# Shaping a nanobody against a DUF5655 protein

The target, a DUF5655 domain-containing protein from Sphaerochaeta: MEADDFFSGYPQAKNLFEEIMYKISYLGAIRLEISKSQISLIGQSTFAYFWIPSRYLKGKSVAPLVLSIPLSYHDETVPWKEVTKIQEHWFMHHLEIWEKTSFTNSVLSVLATAFTGGKPIEK

The starting nanobody: QVQLVESGGGLVQPGGSLRLSCAASGFTDGPAVMGWFRQDPGKEREFVAALRWRSGRTAYADSVKGRFTISRDNAKNTLYLQMNNPKPEDTAVYYCARSDLDFFTDRRELYEYWGQGTQVTVSS

Computed backbone of the complex, before any changes:
């Protein structure tokens, strides 16, 4: 599946995705794994996920796009919509992306940390 | 039609064991994540455990870690929850759930498919 197919019917989400991919291109080689439900960003391992919340969540305040970042710690530098502890040293962080200004320096810094090895410890 | 069917619920004594099963049918490909939730009357569904199907990796709520084990039989397209040393607070309706999102989550809204539920009662 290609990114164009994934974002079919969701042009605002596509524009936001393209903006963040441009902003993080300096990190190095990033491979995309695209399913019906999500885009996984893969460096040495998967370090981020994008998904379209209107496919799952109902309500007037549904963001066009969600960025989800697995980290070994609970980050407090970004105003995450939600942080879920999966297990010891494994926290999933969800950020609602309403507009391009959502991609703050703090968000970019967390993405860089996740890319360089902030990944959760799995058993 | 896609379907998740739970079985194996019932009455169990504290310190005993019970195994729940969830048979999946009508899906054309394997799930990304499957999990178990539970619900007390008047409350929202609570995450219990999840399994990433391709890798077999698992995650657990703290309240069940060390006592419950989630597993799968890929050939039978069946998910299991082994409940060891159950406590009265484990009494609930247990639901099987499936998500096509390939990351662990405890958010019930992100699971697209649900079974009918099976009652587990831990006697006092």
């Amino acid at each position: 599946m290609e990114a164009d197919d994934f974002f079919s019917g969701y042009p605002q989400a596509k524009n936001l995705f393209e903006e963040i991919m441009y902003k993080i291109s300096y990190l190095g080689a990033i491979r995309l794994e695209i399913s019906k439900s999500q885009i996984s960003l893969i460096g040495q391992s998967t370090f981020a996920y994008f998904w379209i919340p209107s496919r799952y969540l109902k309500g007037k305040s549904v963001a066009p796009l969600v960025l989800s970042i697995p980290l070994s710690y609970h980050d407090e530098t970004v105003p995450w919509k939600e942080v879920t502890k999966i297990q010891e040293h494994w926290f999933m962080h969800h950020l609602e992306i309403w507009e391009k200004t959502s991609f703050t320096n703090s968000v970019l810094s967390v993405l860089a940390t996740a890319f360089t090895g902030g990944k959760p410890i799995e058993k | 039609q896609v379907q998740l069917v739970e079985s194996g619920g019932g009455l169990v004594q504290p310190g005993g064991s019970l195994r729940l099963s969830c048979a999946a049918s009508g899906f054309t490909d394997g799930p990304a994540v499957m999990g178990w939730f539970r619900q007390d009357p008047g409350k929202e569904r609570e995450f219990v455990a999840a399994l990433r199907w391709r890798s077999g990796r698992t995650a657990y709520a703290d309240s069940v870690k060390g006592r419950f084990t989630i597993s799968r039989d890929n050939a039978k397209n069946t998910l299991y929850l082994q409940m060891n040393n159950p406590k009265p607070e484990d009494t609930a309706v247990y639901y099987c759930a499936r998500s096509d999102l390939d990351f662990f989550t405890d958010r019930r809204e992100l699971y697209e498919y649900w079974g009918q539920g099976t009652q587990v009662t831990v006697s006092s």

The site spans target strands bearing polar Q38, acidic E82 and the bulky Y49, W51, M92 and H94, with Y56 on a helix nearby. The nanobody meets it mainly through CDR3.

All structures and binding outcomes here are computed, and none comes from an experiment. Mutations are always in the binder, and numbering runs sequentially along each chain, without an antibody scheme. Each round mutates the baseline, the best design so far.

## Round 1

Problem: Binder R54 grazes target E33, and L110 rests against target W51 and Y56. What does R54K+L110F do?

Solution: Predicted affinity falls, so the baseline stays. No reliable pose emerges to explain why.

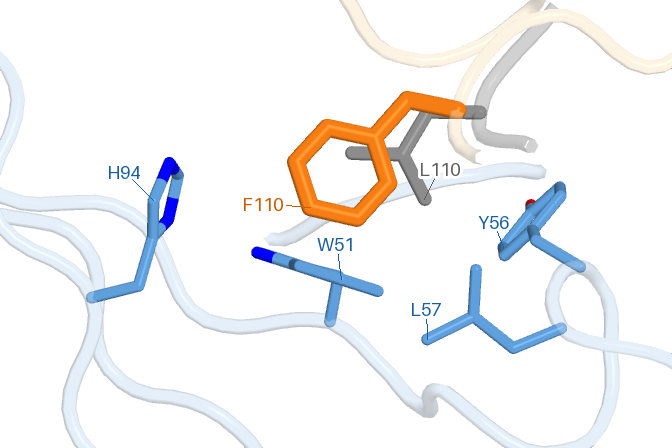
L110F (old side chain gray, new orange) beside target W51, Y56, L57 and H94 (blue). These views use one predicted model apiece and draw its polar contacts as dashes; the text counts only contacts that most of the models share.

## Round 2

Problem: Binder R52 forms a salt bridge with target E122, while D100 brushes target S37 and Q38. How does R52E+D100E fare?

Solution: It scores about level and is not kept. E100 hydrogen-bonds to target S37, perhaps offsetting the loss of the bridge and of some packing against target Y56 and E82.

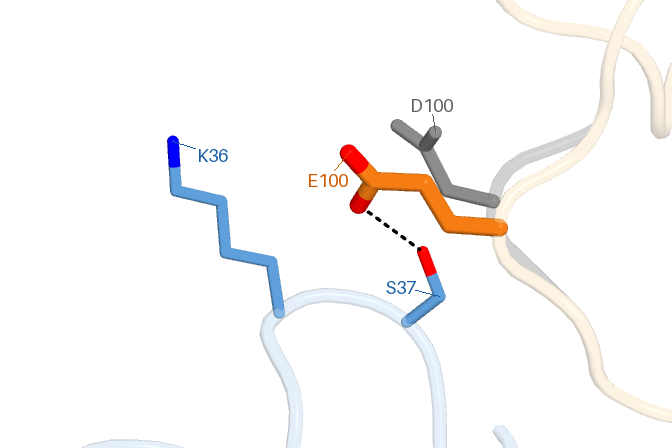
D100E beside target K36 and S37.

## Round 3

Problem: Binder V33 has no stable contact, D102 makes a backbone hydrogen bond to target Q38, and L110 meets target W51 and Y56. What about V33A+D102S+L110F?

Solution: The variant is predicted to bind worse and is dropped. Its placement is uncertain, and no single mutation can be blamed.

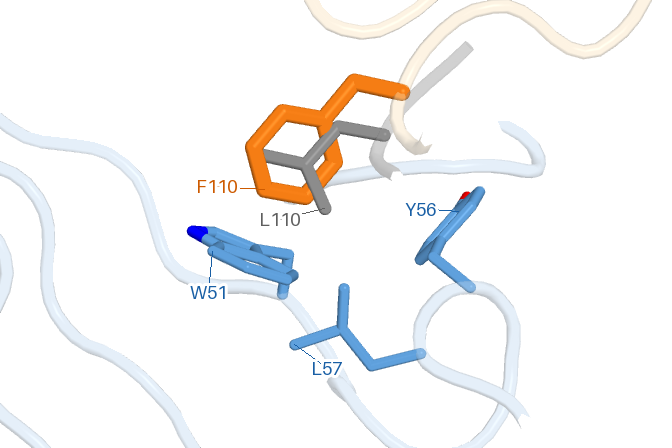
L110F beside target W51, Y56 and L57.

## Round 4

Problem: Binder R57 lies against target E122, and L110 against target W51 and Y56. What follows from R57L+L110I?

Solution: A large predicted loss, with no dependable pose. Removing a positive charge near glutamate may hurt, as may isoleucine's branching close to the backbone.

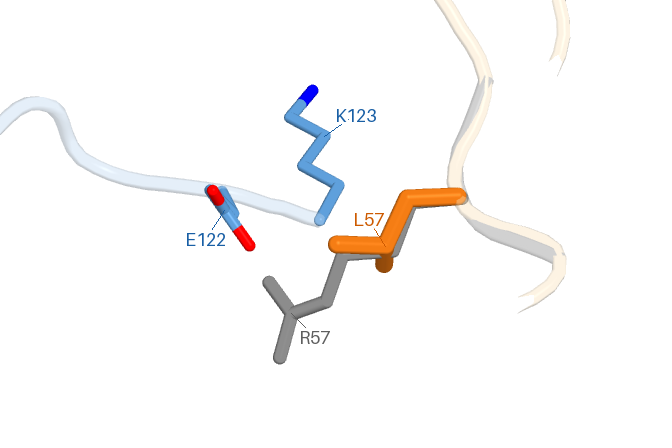
R57L, overlaid on the baseline pose, near target E122 and K123.

## Round 5

Problem: Binder F103 nestles among target Y49, W51, M92 and H94, while L110 covers target W51 and Y56. How does F103Y+L110Q compare?

Solution: It scores far below the baseline and finds no convincing placement. Both mutations add polar groups, which may be costly to bury.

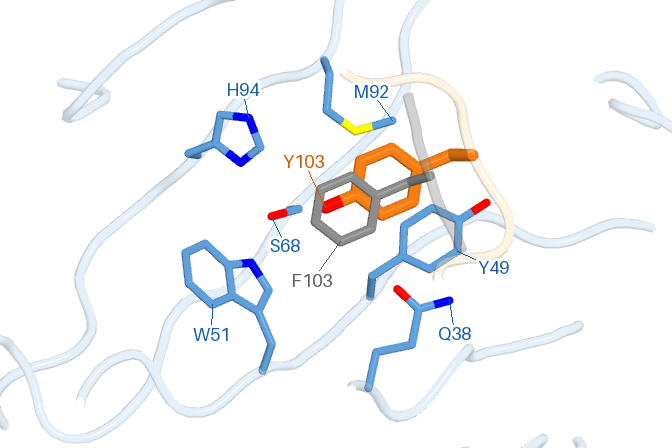
F103Y among target Q38, Y49, W51, S68, M92 and H94.

## Round 6

Problem: R52W+F103K+L110M replaces those same packing residues and the arginine bridging to target E122. What happens?

Solution: Predicted affinity falls steeply, and the starting design remains the baseline. The pose is unresolved, but lysine's charge in a largely nonpolar patch is one plausible cause.

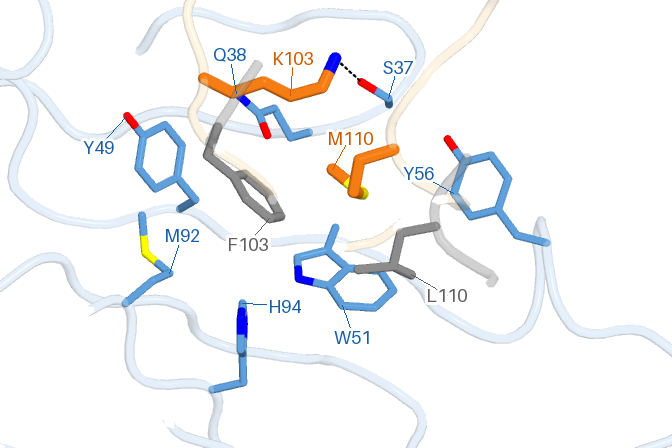
F103K and L110M near target Y49, W51, Y56, M92 and H94.

## Round 7

Problem: Binder G30, in CDR1, has no lasting contact, and D102 has its backbone hydrogen bond to target Q38. What does G30T+D102S bring?

Solution: A predicted gain, and a new baseline. S102 keeps the backbone bond and adds a side-chain hydrogen bond to target Q38, while R52 now meets target W90. Serine's small hydroxyl group may suit this polar spot, though T30, without a contact of its own, could contribute.

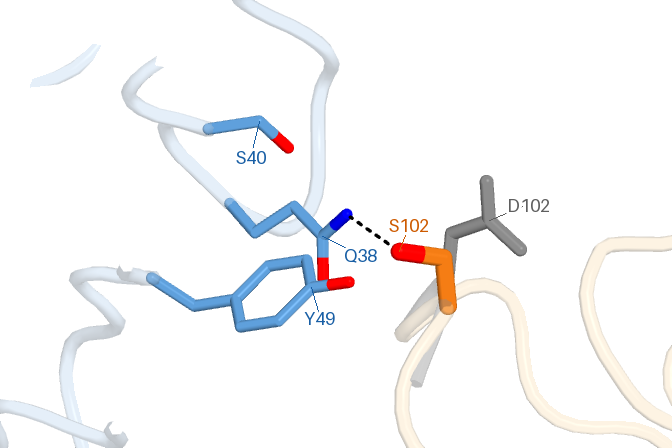
D102S beside target Q38, S40 and Y49.

## Round 8

Problem: Binder R57 now skims target Q87, and S102 hydrogen-bonds to target Q38. Where does R57S+S102D land?

Solution: Below the baseline, which stays. S57 makes no stable contact, D102 retains only the backbone bond, and E112 loses its packing against target Y56, although L110 reaches target L57. This fits a preference for serine over aspartate without isolating it.

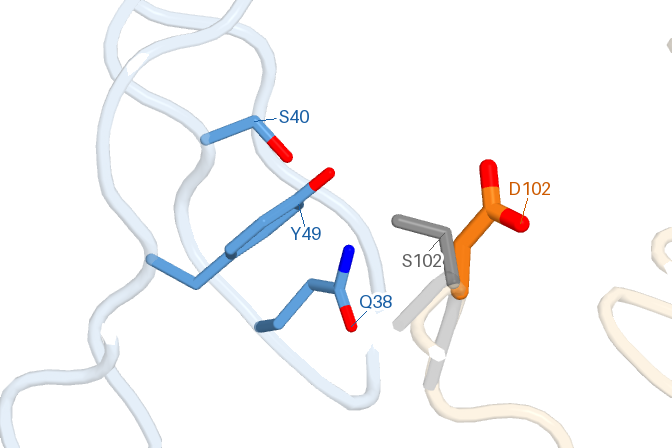
S102D beside target Q38, S40 and Y49.

## Round 9

Problem: Binder S55 hydrogen-bonds to target E122, and D100 lightly touches target S37 and Q38. What comes of S55W+D100Y?

Solution: The variant is expected to be a much weaker binder and is discarded. No trustworthy pose results, so crowding by the larger rings is only a guess.

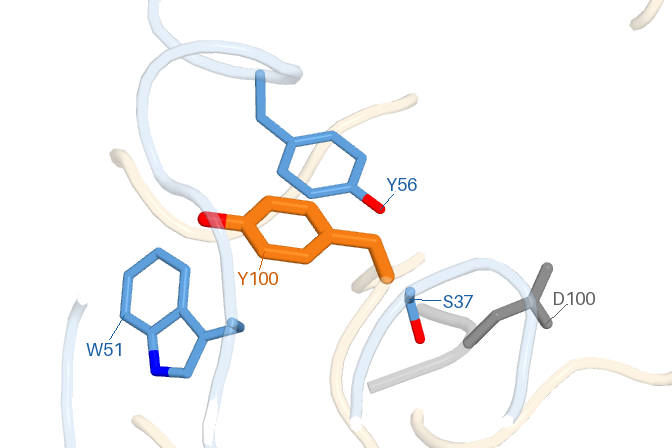
D100Y near target S37, W51 and Y56.

## Round 10

Problem: Binder D29 has no persistent contact, while L110 still leans on target W51 and Y56. How does D29S+L110F do?

Solution: Predicted affinity rises, and both mutations are kept. S29 stays free, while F110 spans target W51, Y56 and L57. Binder F103 gains target S68, and R57 settles against target Q87. Binder F104 trades target I86 and W90 for W51, and R52 also leaves target W90.

A broader ring plausibly suits this aromatic surface. Yet L110F accompanies predicted losses in rounds 1 and 3, so any benefit seems to depend on the surrounding sequence.

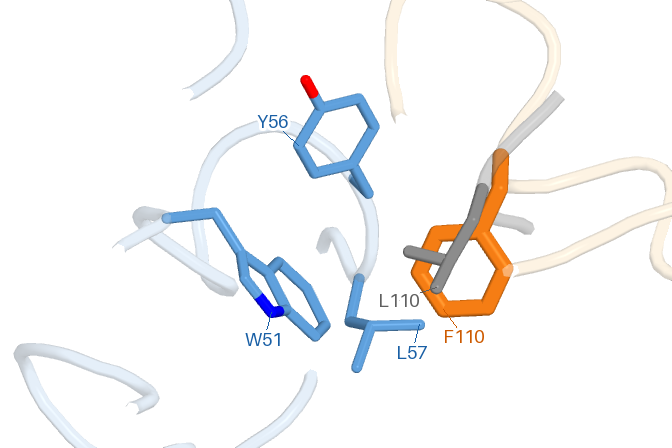
L110F beside target W51, Y56 and L57.

## Round 11

Problem: Binder R57 packs against and hydrogen-bonds to target Q87, T105 has no regular partner, and R107 forms a salt bridge with target E82. What about R57G+T105D+R107P?

Solution: It is predicted to bind far worse and is set aside. Its pose is uncertain, but losing both arginines probably sacrifices their interactions, and proline may distort CDR3.

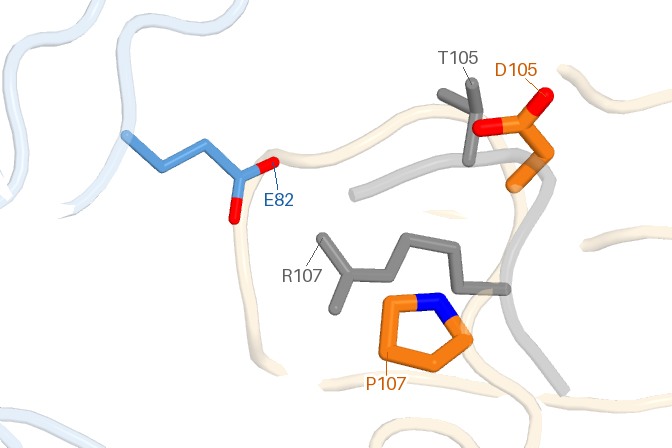
R107P and T105D, overlaid on the baseline pose, near target E82.

## Round 12

Problem: Neither P31 nor R108 of the binder consistently touches the target. What does P31V+R108V do?

Solution: Predicted affinity drops sharply, so the baseline holds. V31 grazes target E33 and Q38, and contacts form elsewhere with target E122, W90 and S37. However, F103 loses target Y49 and S68, and F104 loses target W51. That central packing probably matters more than the additions.

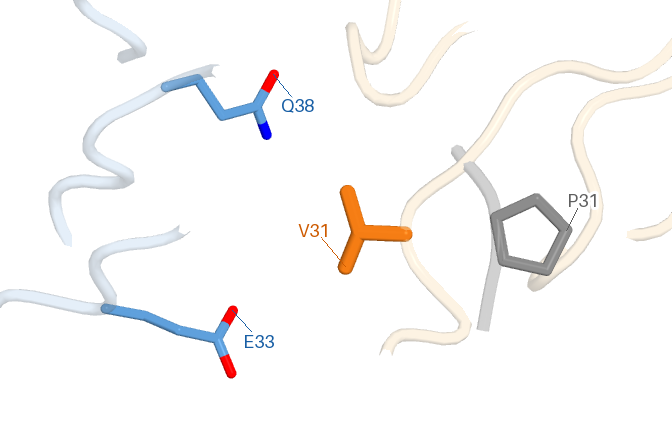
P31V near target E33 and Q38, with the old binder overlaid on the new pose.

## Round 13

Problem: Binder P31, V33 and S99 all lack stable target contacts. How does P31V+V33A+S99T fare?

Solution: It scores above the baseline and replaces it. The new residues make no stable contacts either, but T30 now rests against target S35. A change in loop shape may be responsible. P31V also appears in round 12, so its companions seem to matter.

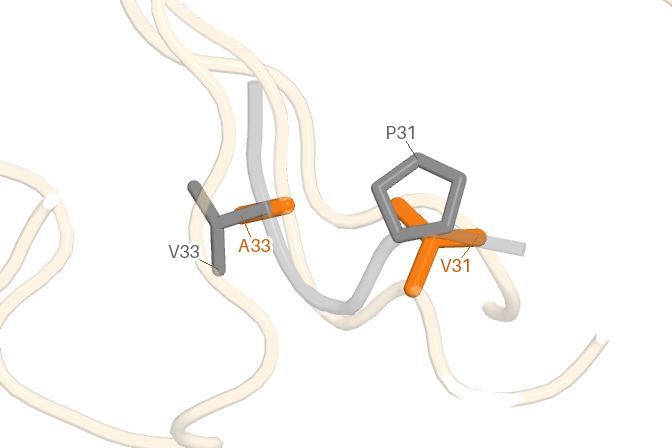
P31V and V33A, with no target residue close enough to draw.

## Round 14

Problem: Binder S102 hydrogen-bonds to target Q38 through backbone and side chain, and lies against target Y49. What does S102N alone change?

Solution: The result is a predicted loss, so serine stays. N102 keeps the backbone bond and hydrogen-bonds to target Y49, which apparently cannot replace serine's packing there and its extra bond to target Q38.

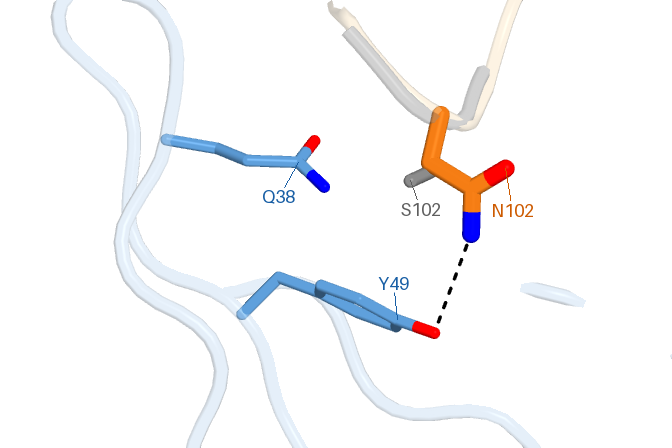
S102N beside target Q38 and Y49.

## Round 15

Problem: Starting from the same serine contacts with target Q38 and Y49, what does S102R do?

Solution: Predicted affinity is about unchanged, and serine is retained. R102 keeps the backbone bond, packs against both residues and hydrogen-bonds to target Y49. Other binder residues gain contacts with target Q38 and K36, while T30 loses target S35. Unlike aspartate and asparagine, serine and arginine both engage target Q38 beyond the backbone bond, which may explain their standing.

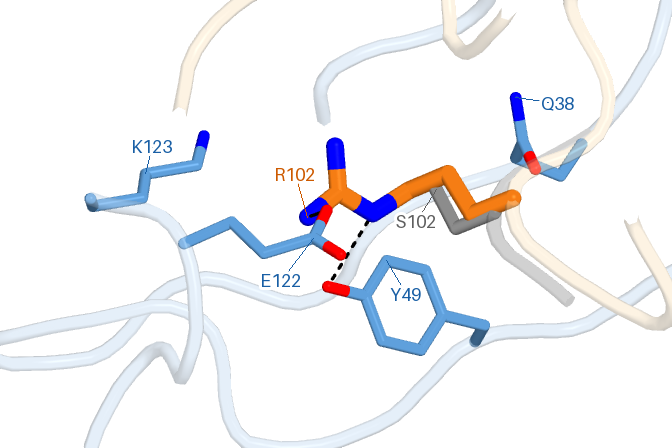
S102R near target Q38, Y49, E122 and K123.

## Round 16

Problem: Binder L101 touches target W51 and Y56, and F103 sits among target Y49, W51, S68, M92 and H94. What follows from L101W+F103Y?

Solution: A much weaker binder is expected, and neither mutation is kept. No clear pose emerges; the larger side chains may overfill a snug interface. Every variant replacing F103 scores far below its baseline, though none changes it alone.

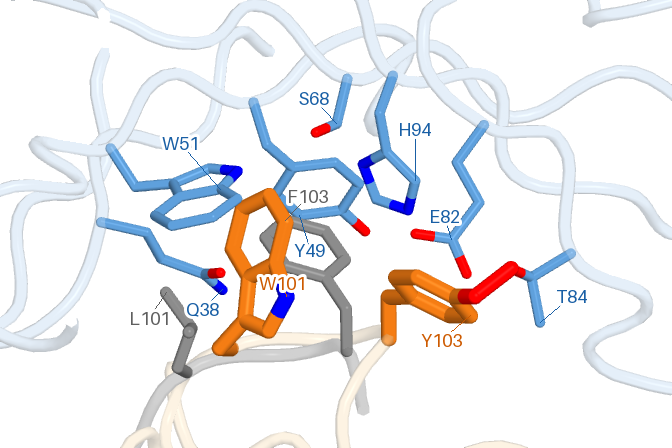
F103Y and L101W near target Q38, Y49, W51, S68 and H94.

## Round 17

Problem: Binder T105, in CDR3, has no steady partner on the target. What is the effect of T105Y?

Solution: The design is predicted to bind better and becomes the baseline. Y105 also lacks a stable contact, but R52 gains a hydrogen bond to the backbone of target I86. The effect is presumably indirect, perhaps through the positioning of neighbouring loops.

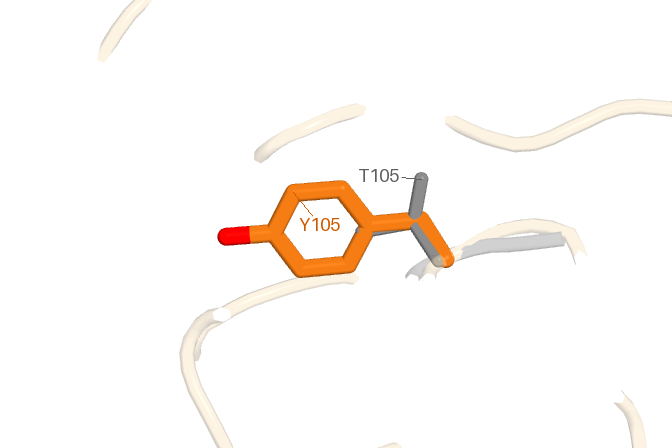
T105Y, with no target residue close enough to draw.

## The resulting design

The best design carries D29S+G30T+P31V+V33A+S99T+D102S+T105Y+L110F. It is predicted to bind far better than the start, with a confidently modelled interface.

Its sequence: QVQLVESGGGLVQPGGSLRLSCAASGFTSTVAAMGWFRQDPGKEREFVAALRWRSGRTAYADSVKGRFTISRDNAKNTLYLQMNNPKPEDTAVYYCARTDLSFFYDRREFYEYWGQGTQVTVSS

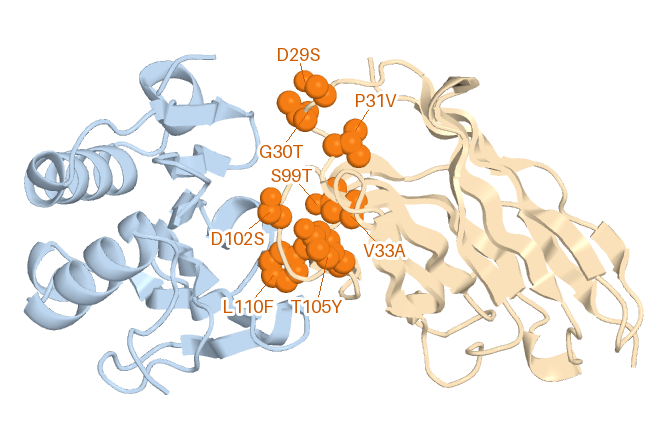
The final complex, with the target pale blue, the binder pale orange and the mutated side chains as orange spheres.

## What this target wants

The predictions favor a hydrophobic CDR3 gathered around target W51. Binder F103 fills the patch that includes target Y49, S68, M92 and H94, with F104 alongside. Leucine at binder position 101 and, in a suitable background, phenylalanine at 110 cover target W51 and Y56.

Around that core, they favor matched polar partners: serine or arginine at 102 for target Q38, and R107 for target E82. In the final model, E112 also hydrogen-bonds to target S37 and Y56, while R52 and R57 meet target I86 and Q87. Positions with little direct contact, in CDR1 and at 105, are worth varying.

They disfavor asparagine at 102 and, judging only from combined mutations, aspartate there, polar replacements at 103 and 110, bigger aromatic side chains at 55, 100 and 101, and removal of R57, R107 or R108. Such warnings are provisional: the three mutations behind the predicted loss in round 3 all appear in the best design.